# Engineering an antibody Fv against YajD

The target was the putative HNH nuclease YajD.

Target sequence: MSEYKTIEQKRKFYKSTGWKKLRQLALERDNHECQWCKKDGKVTHKDAATLEIDHVKEIEDYPELAYDLENLRTLCKHHHNKRHNRFDGKATKGINWDDEKW

Starting Fv, numbered sequentially along each chain: VH: QVQLQQSGAEVMKPGASVKISCKGTGYDFDDYFLEWVKQRPGHGLERIGEIFPFINKANYNEKFRGKATFTADKSSKTAYMQLSSLTSEDSAVYYCARSSITIGAMDYWGQGTSVTVSS VL: DVLMTQTPLSLPVSLGDQASISCRSSQSSLDYGYNNPLEWYLQKPGQSPKLLIYKNSNRASGVPDRFSGSGSGTDFTLKISRVEAEDLGVYYCFQRLIRQSTFGGGTKLEIK

Here is the predicted structure of the unmutated complex.
Amino acid sequence: MSEYKTIEQKRKFYKSTGWKKLRQLALERDNHECQWCKKDGKVTHKDAATLEIDHVKEIEDYPELAYDLENLRTLCKHHHNKRHNRFDGKATKGINWDDEKW
Amino acid sequence: QVQLQQSGAEVMKPGASVKISCKGTGYDFDDYFLEWVKQRPGHGLERIGEIFPFINKANYNEKFRGKATFTADKSSKTAYMQLSSLTSEDSAVYYCARSSITIGAMDYWGQGTSVTVSS
Amino acid sequence: DVLMTQTPLSLPVSLGDQASISCRSSQSSLDYGYNNPLEWYLQKPGQSPKLLIYKNSNRASGVPDRFSGSGSGTDFTLKISRVEAEDLGVYYCFQRLIRQSTFGGGTKLEIK
């Protein structure tokens, strides 16, 4: 079973053709809209904001779910940062969970 | 005209393994998840898991981990499910189904493959 | 851990009646980022299942408009406004969940 604990392991995963294909499928499934905005009654489409794909269960702890489409959701950058608690004035520990920065 | 053609009925002894096939035509086989579903008489439908042929990666429902193994052969556009250590509880009709990219649901189903485990 | 409770188990109707089938999930599907990701399937006698409804309320291609899906959170309903003979069979709801995508137990729609 693959592991995704180091920066190098995650970089390899997020640059893989398999990940890029799944990212595309998740965006298409989600109609290129942020799912947390939609839950709040708002529409945030790719034309209005940068959209990112989030793993619901983190691949560090759930490597077997890395390629599971049900474990993927489309979030706008605002909600993706909120999901990873990146707005509170605390830096993350140098591990970047944002698939769009790899 | 999307079609999923499954292999024929199997009669097996307890403890054996069986491998059934699902050939997909009329669409880009590699680009769609293929799901497997079990139906025992009187027990309704159970989802076993899925395979994504593009990366040849399988995801299993927890109940079926260690029971089912999925593979796909992109060149023949055929997916396979192997069931191991067969018991009478494995006697069922097994379906493959394509998951549509845009709707995320099982929009085309194979005709089913009957597996009977008897002594 | 997810339980999909489908009611009724058997639904006898006369042709032309309205039918209503209920599906309750022990877990909200909204937690996984899909807006209303419940699906409905019909299996007619001797046939493979066929998709009727996806994402809670969208009809699949070729499905008549007498079929409608509704609901959110944990409670979902399939309605058939005027039952026809071709609608008879077993209806299943289906919820997509990480590791445990689950069918309901089924509802048999049959003639009185």
């Amino acid at each position: 079973m693959s592991e995704y604990k180091t920066i190098e392991q995650k970089r390899k995963f997020y640059k893989s053709t398999g990940w890029k294909k799944l990212r595309q499928l998740a965006l298409e499934r989600d109609n290129h809209e942020c799912q947390w905005c939609k839950k709040d009654g708002k529409v945030t489409h790719k034309d209005a904001a940068t959209l990112e794909i989030d793993h619901v269960k983190e691949i560090e702890d759930y490597p077997e779910l890395a390629y599971d489409l049900e474990n993927l959701r489309t979030l706008c950058k605002h909600h993706h940062n909120k999901r990873h608690n990146r707005f509170d004035g605390k830096a993350t520990k140098g591990i970047n969970w944002d698939d769009e920065k790899w | 005209q999307v079609q999923l053609q499954q292999s024929g009925a199997e009669v097996m002894k307890p403890g054996a393994s069986v491998k059934i096939s699902c050939k997909g035509t009329g669409y880009d086989f590699d680009d769609y998840f293929l799901e497997w579903v079990k139906q025992r008489p009187g027990h309704g439908l159970e989802r076993i898991g899925e395979i994504f042929p593009f990366i040849n990666k399988a995801n299993y429902n927890e109940k079926f981990r260690g029971k089912a193994t999925f593979t796909a052969d992109k060149s023949s556009k055929t997916a396979y499910m192997q069931l191991s250590s067969l018991t009478s509880e494995d006697s069922a009709v097994y379906y493959c189904a394509r998951s549509s990219i845009t709707i995320g649901a099982m929009d085309y189903w194979g005709q089913g493959t009957s597996v009977t485990v008897s002594s | 851990d997810v339980l999909m409770t489908q009611t009724p188990l058997s639904l006898p109707v006369s042709l032309g009646d309205q039918a209503s089938i209920s599906c309750r999930s022990s877990q909200s599907s909204l937690d996984y980022g899909y807006n209303n990701p419940l699906e409905w399937y019909l299996q007619k006698p001797g046939q493979s299942p066929k998709l009727l409804i996806y994402k809670n309320s969208n009809r699949a291609s070729g499905v008549p408009d007498r079929f409608s899906g509704s609901g959110s959170g944990t409670d979902f309903t399939l309605k058939i406004s005027r039952v026809e003979a071709e609608d008879l069979g077993v209806y299943y709801c289906f919820q997509r969940l990480i590791r445990q995508s689950t069918f309901g137990g089924g509802t048999k729609l049959e003639i009185k």

All structures and binding outcomes described here were computed predictions, not measurements.

## The light-chain loops and their surroundings

The first variant carried light I98P, replacing an isoleucine that lay against target V56, K57, L65, E70 and N71. Predicted binding worsened, and the starting design remained the current lead. No reliable complex emerged, but proline may have distorted the loop or covered this patch poorly.

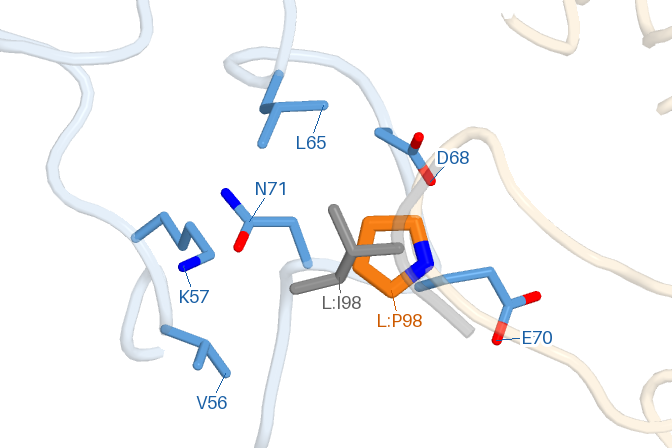
Light I98P near target V56, K57, L65, E70 and N71, with the old side chain gray, the new one orange and the target blue. Dashes in these pictures mark polar contacts in a single prediction; only those that persist from model to model count as bonds in the text.

Light G33S, Y34D and R96L came together. G33 had grazed target Q35 and R73, Y34 had rested on target R29, and R96 had formed a salt bridge with target E70. This sequence was predicted to bind far more loosely. It could not be placed with confidence; losing the salt bridge was one possible cause.

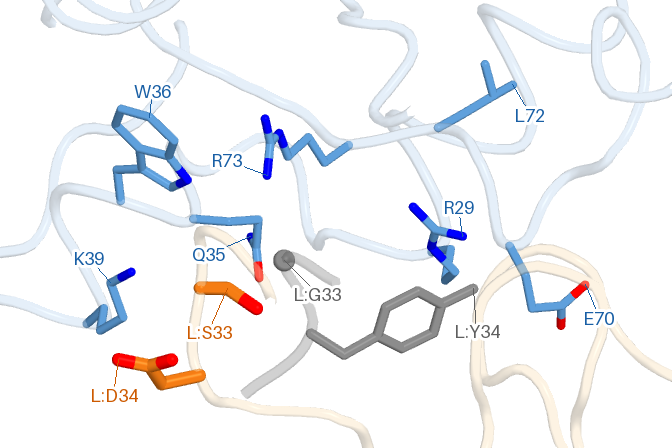
Light Y34D and G33S, overlaid on the earlier pose, near target R29, Q35 and R73.

Heavy I55L, light N35H and light R96Y altered residues touching target Y67, K38 and E70, respectively. The model suggested that affinity fell far below the current lead's. Again the binding geometry was uncertain. Both triple variants lacked light R96, implicating its charge pair without isolating it.

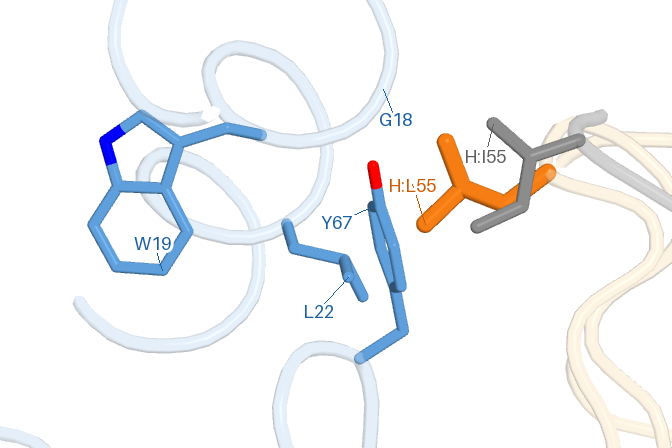
Heavy I55L, overlaid on the earlier pose, near target G18 and Y67.

Light R99V removed an arginine that touched target L65 and formed a salt bridge with target E64. The mutation neither helped nor hurt predicted binding and was set aside. Valine still reached L65, although light I98 no longer did. This salt bridge appeared dispensable.

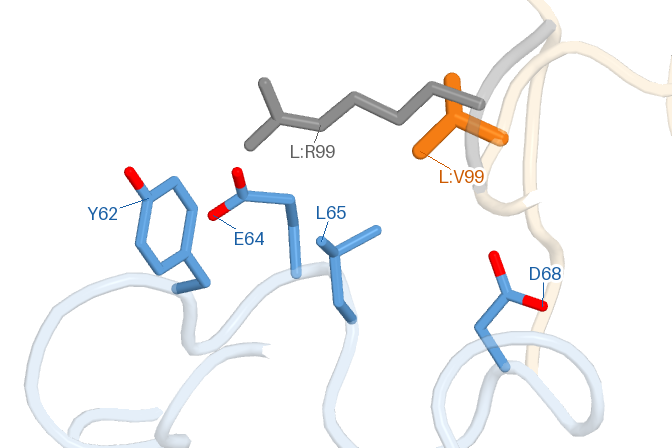
Light R99V beside target E64 and L65.

Light Y34T shortened the side chain resting on target R29. Predicted binding held, and the current lead stayed. Threonine only brushed target Q35, V56 and R73. New contacts elsewhere, including heavy F33 against target L25, may have compensated for the missing ring.

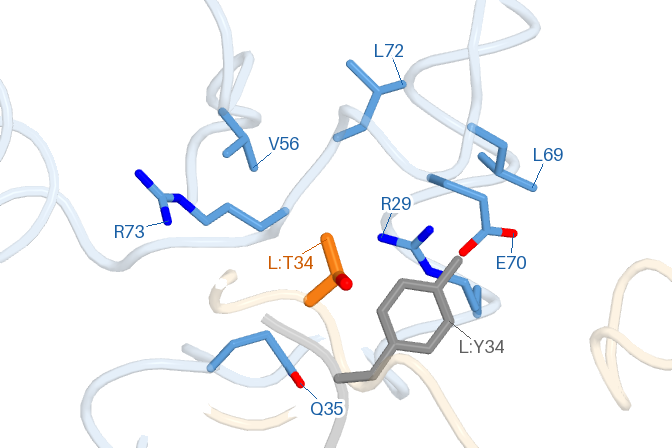
Light Y34T among target R29, Q35, V56 and R73.

Light R99G removed the entire side chain that had met target E64 and L65. This variant was predicted to bind far more tightly and became the current lead. The glycine backbone formed a hydrogen bond with target D68. Since valine had brought no gain, glycine's small size or conformational freedom probably allowed the main chain to approach.

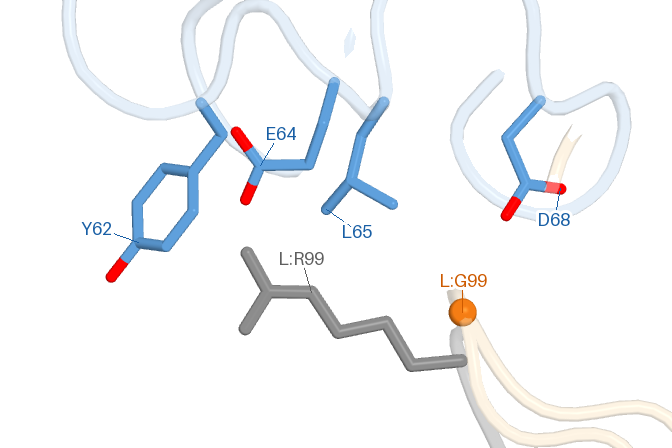
Light R99G beside target E64, L65 and D68.

## The hydrophobic patches and their edges

Heavy S99L replaced a serine with no persistent target contact. The model suggested higher affinity than before, and the variant became the current lead. Leucine only grazed target L69, so direct contact hardly explained the gain; it may have filled space or steadied its loop.

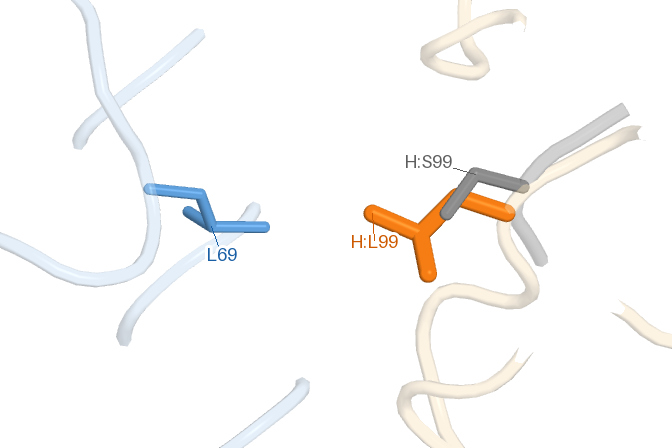
Heavy S99L beside target L69.

Heavy F33S was combined with light Y32F and L97I. F33 had covered target L22, L25 and L69; Y32 had touched target V56 and hydrogen-bonded through its backbone to target R73; L97 had skimmed target E70. The combination greatly hurt predicted binding. Heavy S33 and light I97 made no lasting contact, while light F32 lay against target W36. Uncovering the leucines was a plausible cause, though not separable here.

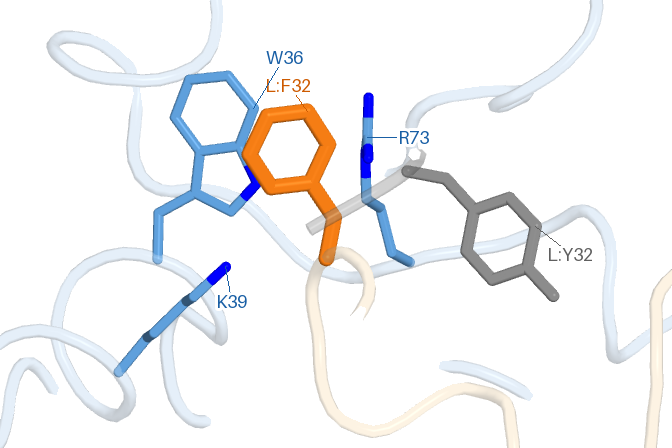
Light Y32F, with the old binder overlaid on the new pose, near target W36, K39 and R73.

Light I98L reshaped the side chain lying against target V56, K57, L65, E70 and N71. The predicted consequence was weaker binding. Leucine lost L65 and E70, and the hydrogen bond from light G99 to target D68 disappeared. Together with the proline result, this suggested that the site needed isoleucine's shape as well as its hydrophobicity.

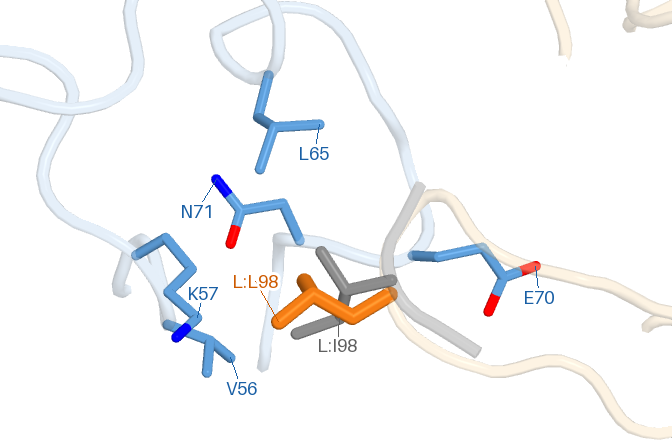
Light I98L among target V56, K57, L65, E70 and N71.

Heavy F54A removed a ring resting on target T17 and K21. The sequence bound about as tightly in the model and was not retained. Alanine still touched K21, although heavy D31 lost its salt bridge to that lysine. Neither the ring nor that charge pair seemed essential.

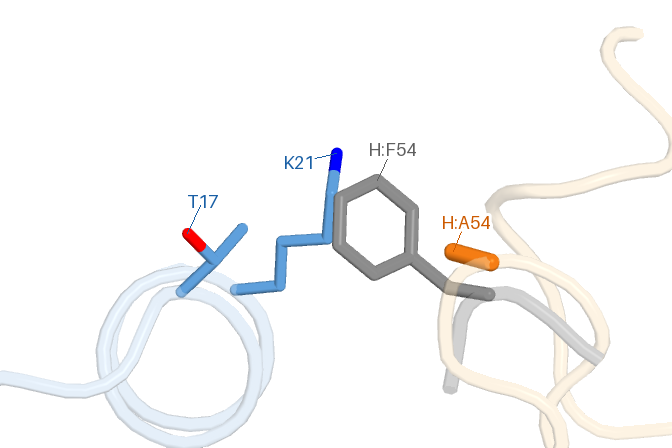
Heavy F54A beside target T17 and K21.

## The first light-chain loop and third heavy-chain loop

Light G33E added an acidic side chain where the backbone had hydrogen-bonded to target K39. The model left affinity about where it was, and the current lead stayed. Glutamate made a salt bridge and a backbone hydrogen bond with target R73, perhaps only repaying the lost bond and the cost of desolvating a charge.

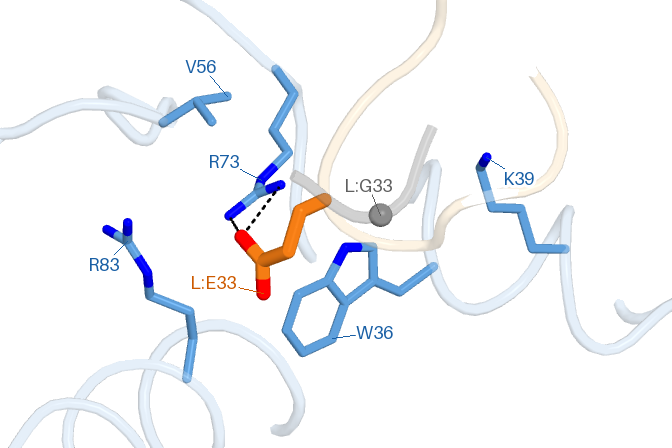
Light G33E near target K39 and R73.

Heavy I101T accompanied light Y34L and N35E. In the current lead, I101 touched target L25 and E28, Y34 touched target V56, and N35 had no stable partner. The combination helped predicted binding, and all three mutations were carried forward.

Heavy T101 kept target L25 and gained a main-chain hydrogen bond with the backbone of target R29. Light L34 settled against target Q35 and W36, while light E35 remained unengaged. Light Y32 also gained packing against target K39 and a hydrogen bond to target H79. The loops may have seated better, but no single mutation could be credited.

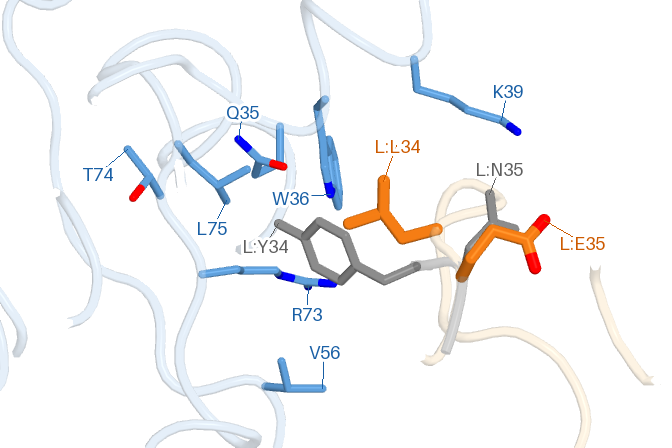
Light Y34L and N35E near target Q35, W36, K39 and V56.

## Around the target's leucine patch

Heavy F33S, now alone, removed the ring covering target L22, L25 and L69. Binding worsened in the prediction. Serine made no sustained contact, and gains elsewhere, such as heavy F54 against target T17, did not compensate. A small polar group presumably could not bury these leucines.

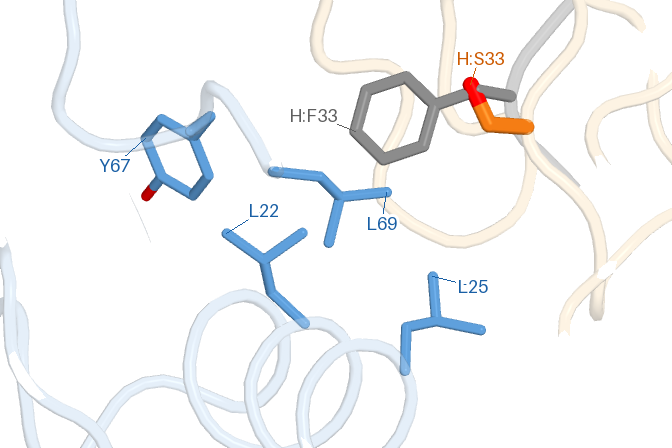
Heavy F33S facing target L22, L25 and L69.

Heavy T101N changed the residue touching target L25 and bonded to the backbone of target R29. The sequence was predicted to bind with similar tightness, and threonine stayed. Asparagine preserved both interactions, as was reasonable for a site where the hydrogen bond used only main-chain atoms.

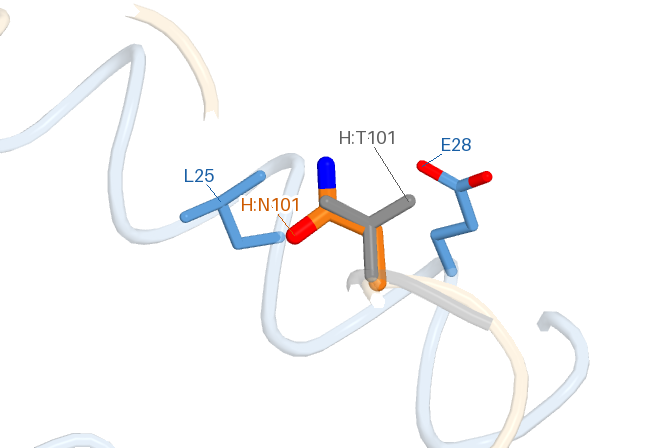
Heavy T101N beside target L25 and E28.

Heavy F52L replaced a ring lying against target K21 and L25. Modelled affinity remained about the same, leaving the current lead in place. Leucine lost K21 but retained L25, suggesting that a smaller hydrophobic group sufficed.

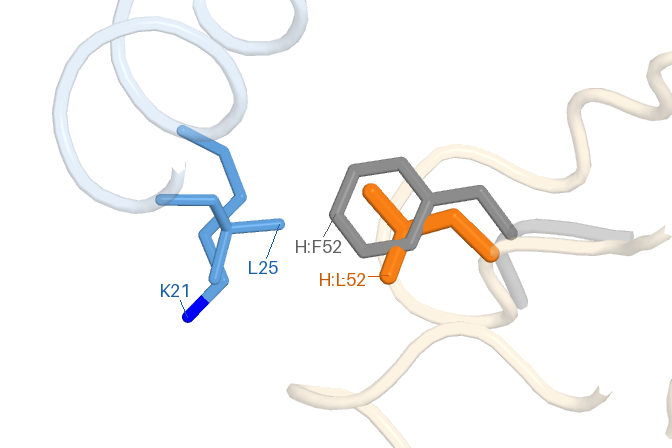
Heavy F52L beside target K21 and L25.

Heavy F33Q was combined with light D31L and Y32S. F33 had covered the target leucines, and D31 had formed a salt bridge with target R73. Y32 had lain against target W36, K39 and D40, hydrogen-bonding to D40 and H79. Together these mutations severely hurt predicted binding. Heavy Q33 only skimmed target L22, Y67 and L69, light L31 had no steady partner, and light S32 made just a backbone hydrogen bond to target R73. Losses on both chains probably contributed.

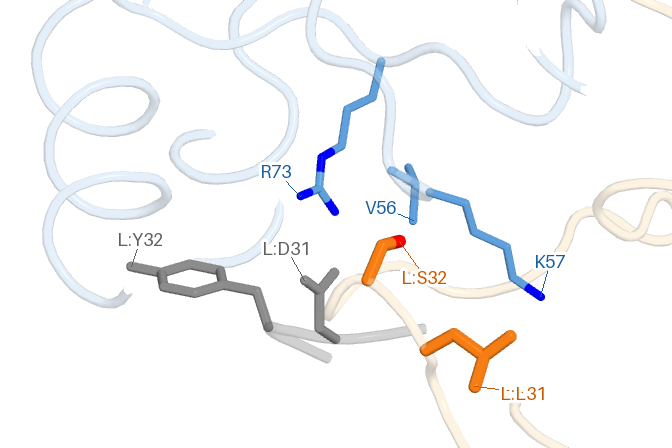
Light Y32S and D31L, with the old binder overlaid on the new pose, near target V56, K57 and R73.

Heavy F33H exchanged the phenyl ring on target L22, L25 and L69 for an imidazole. Predicted binding declined. Histidine retained only L69, and heavy N59 lost its hydrogen bond to the backbone of target Y67. The smaller, more polar ring apparently suited this hydrophobic surface less well.

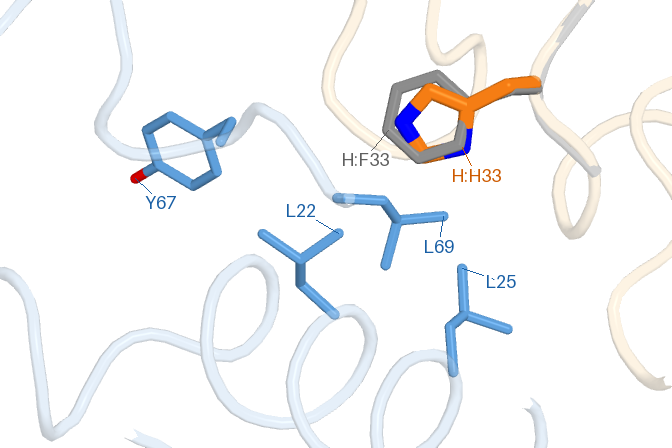
Heavy F33H facing target L22, L25, Y67 and L69.

## The whole interface

The best design carried heavy S99L and I101T with light Y34L, N35E and R99G. Its interface was modelled with confidence, and its predicted binding was far better than the starting design's.

Final sequence: VH: QVQLQQSGAEVMKPGASVKISCKGTGYDFDDYFLEWVKQRPGHGLERIGEIFPFINKANYNEKFRGKATFTADKSSKTAYMQLSSLTSEDSAVYYCARLSTTIGAMDYWGQGTSVTVSS VL: DVLMTQTPLSLPVSLGDQASISCRSSQSSLDYGLENPLEWYLQKPGQSPKLLIYKNSNRASGVPDRFSGSGSGTDFTLKISRVEAEDLGVYYCFQRLIGQSTFGGGTKLEIK

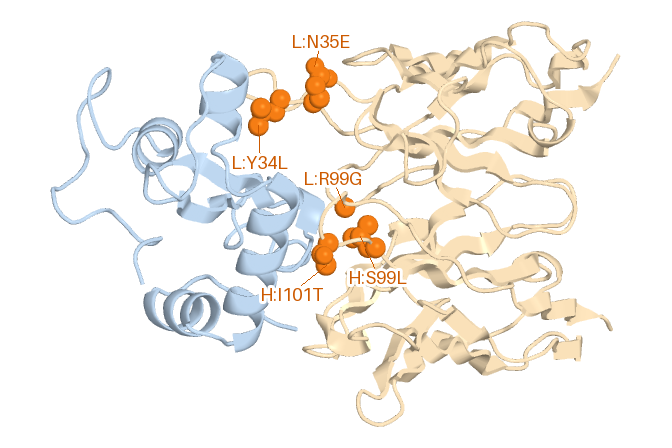
The final complex, with the target pale blue, the binder pale orange and the mutated side chains as orange spheres.

The predictions favored two well-fitted hydrophobic anchors: phenylalanine at heavy 33 over target L22, L25 and L69, and isoleucine at light 98 against the patch around target V56 and L65. They also favored glycine at light 99, whose backbone reached target D68, and leucine at heavy 99, for less clear reasons.

Evidence from combined mutations supported, less firmly, arginine at light 96 opposite target E70, aspartate at light 31 opposite target R73, and tyrosine at light 32 and leucine at light 34 around target W36. Heavy 101 accepted threonine or asparagine, and heavy 52 and 54 each tolerated a smaller nonpolar residue.

The changes to avoid, by these predictions, were smaller polar residues at heavy 33, proline or leucine at light 98, and probably loss of the positive charge at light 96. An added salt bridge did not guarantee a gain; this target appeared to reward close hydrophobic fit and well-placed backbone hydrogen bonds.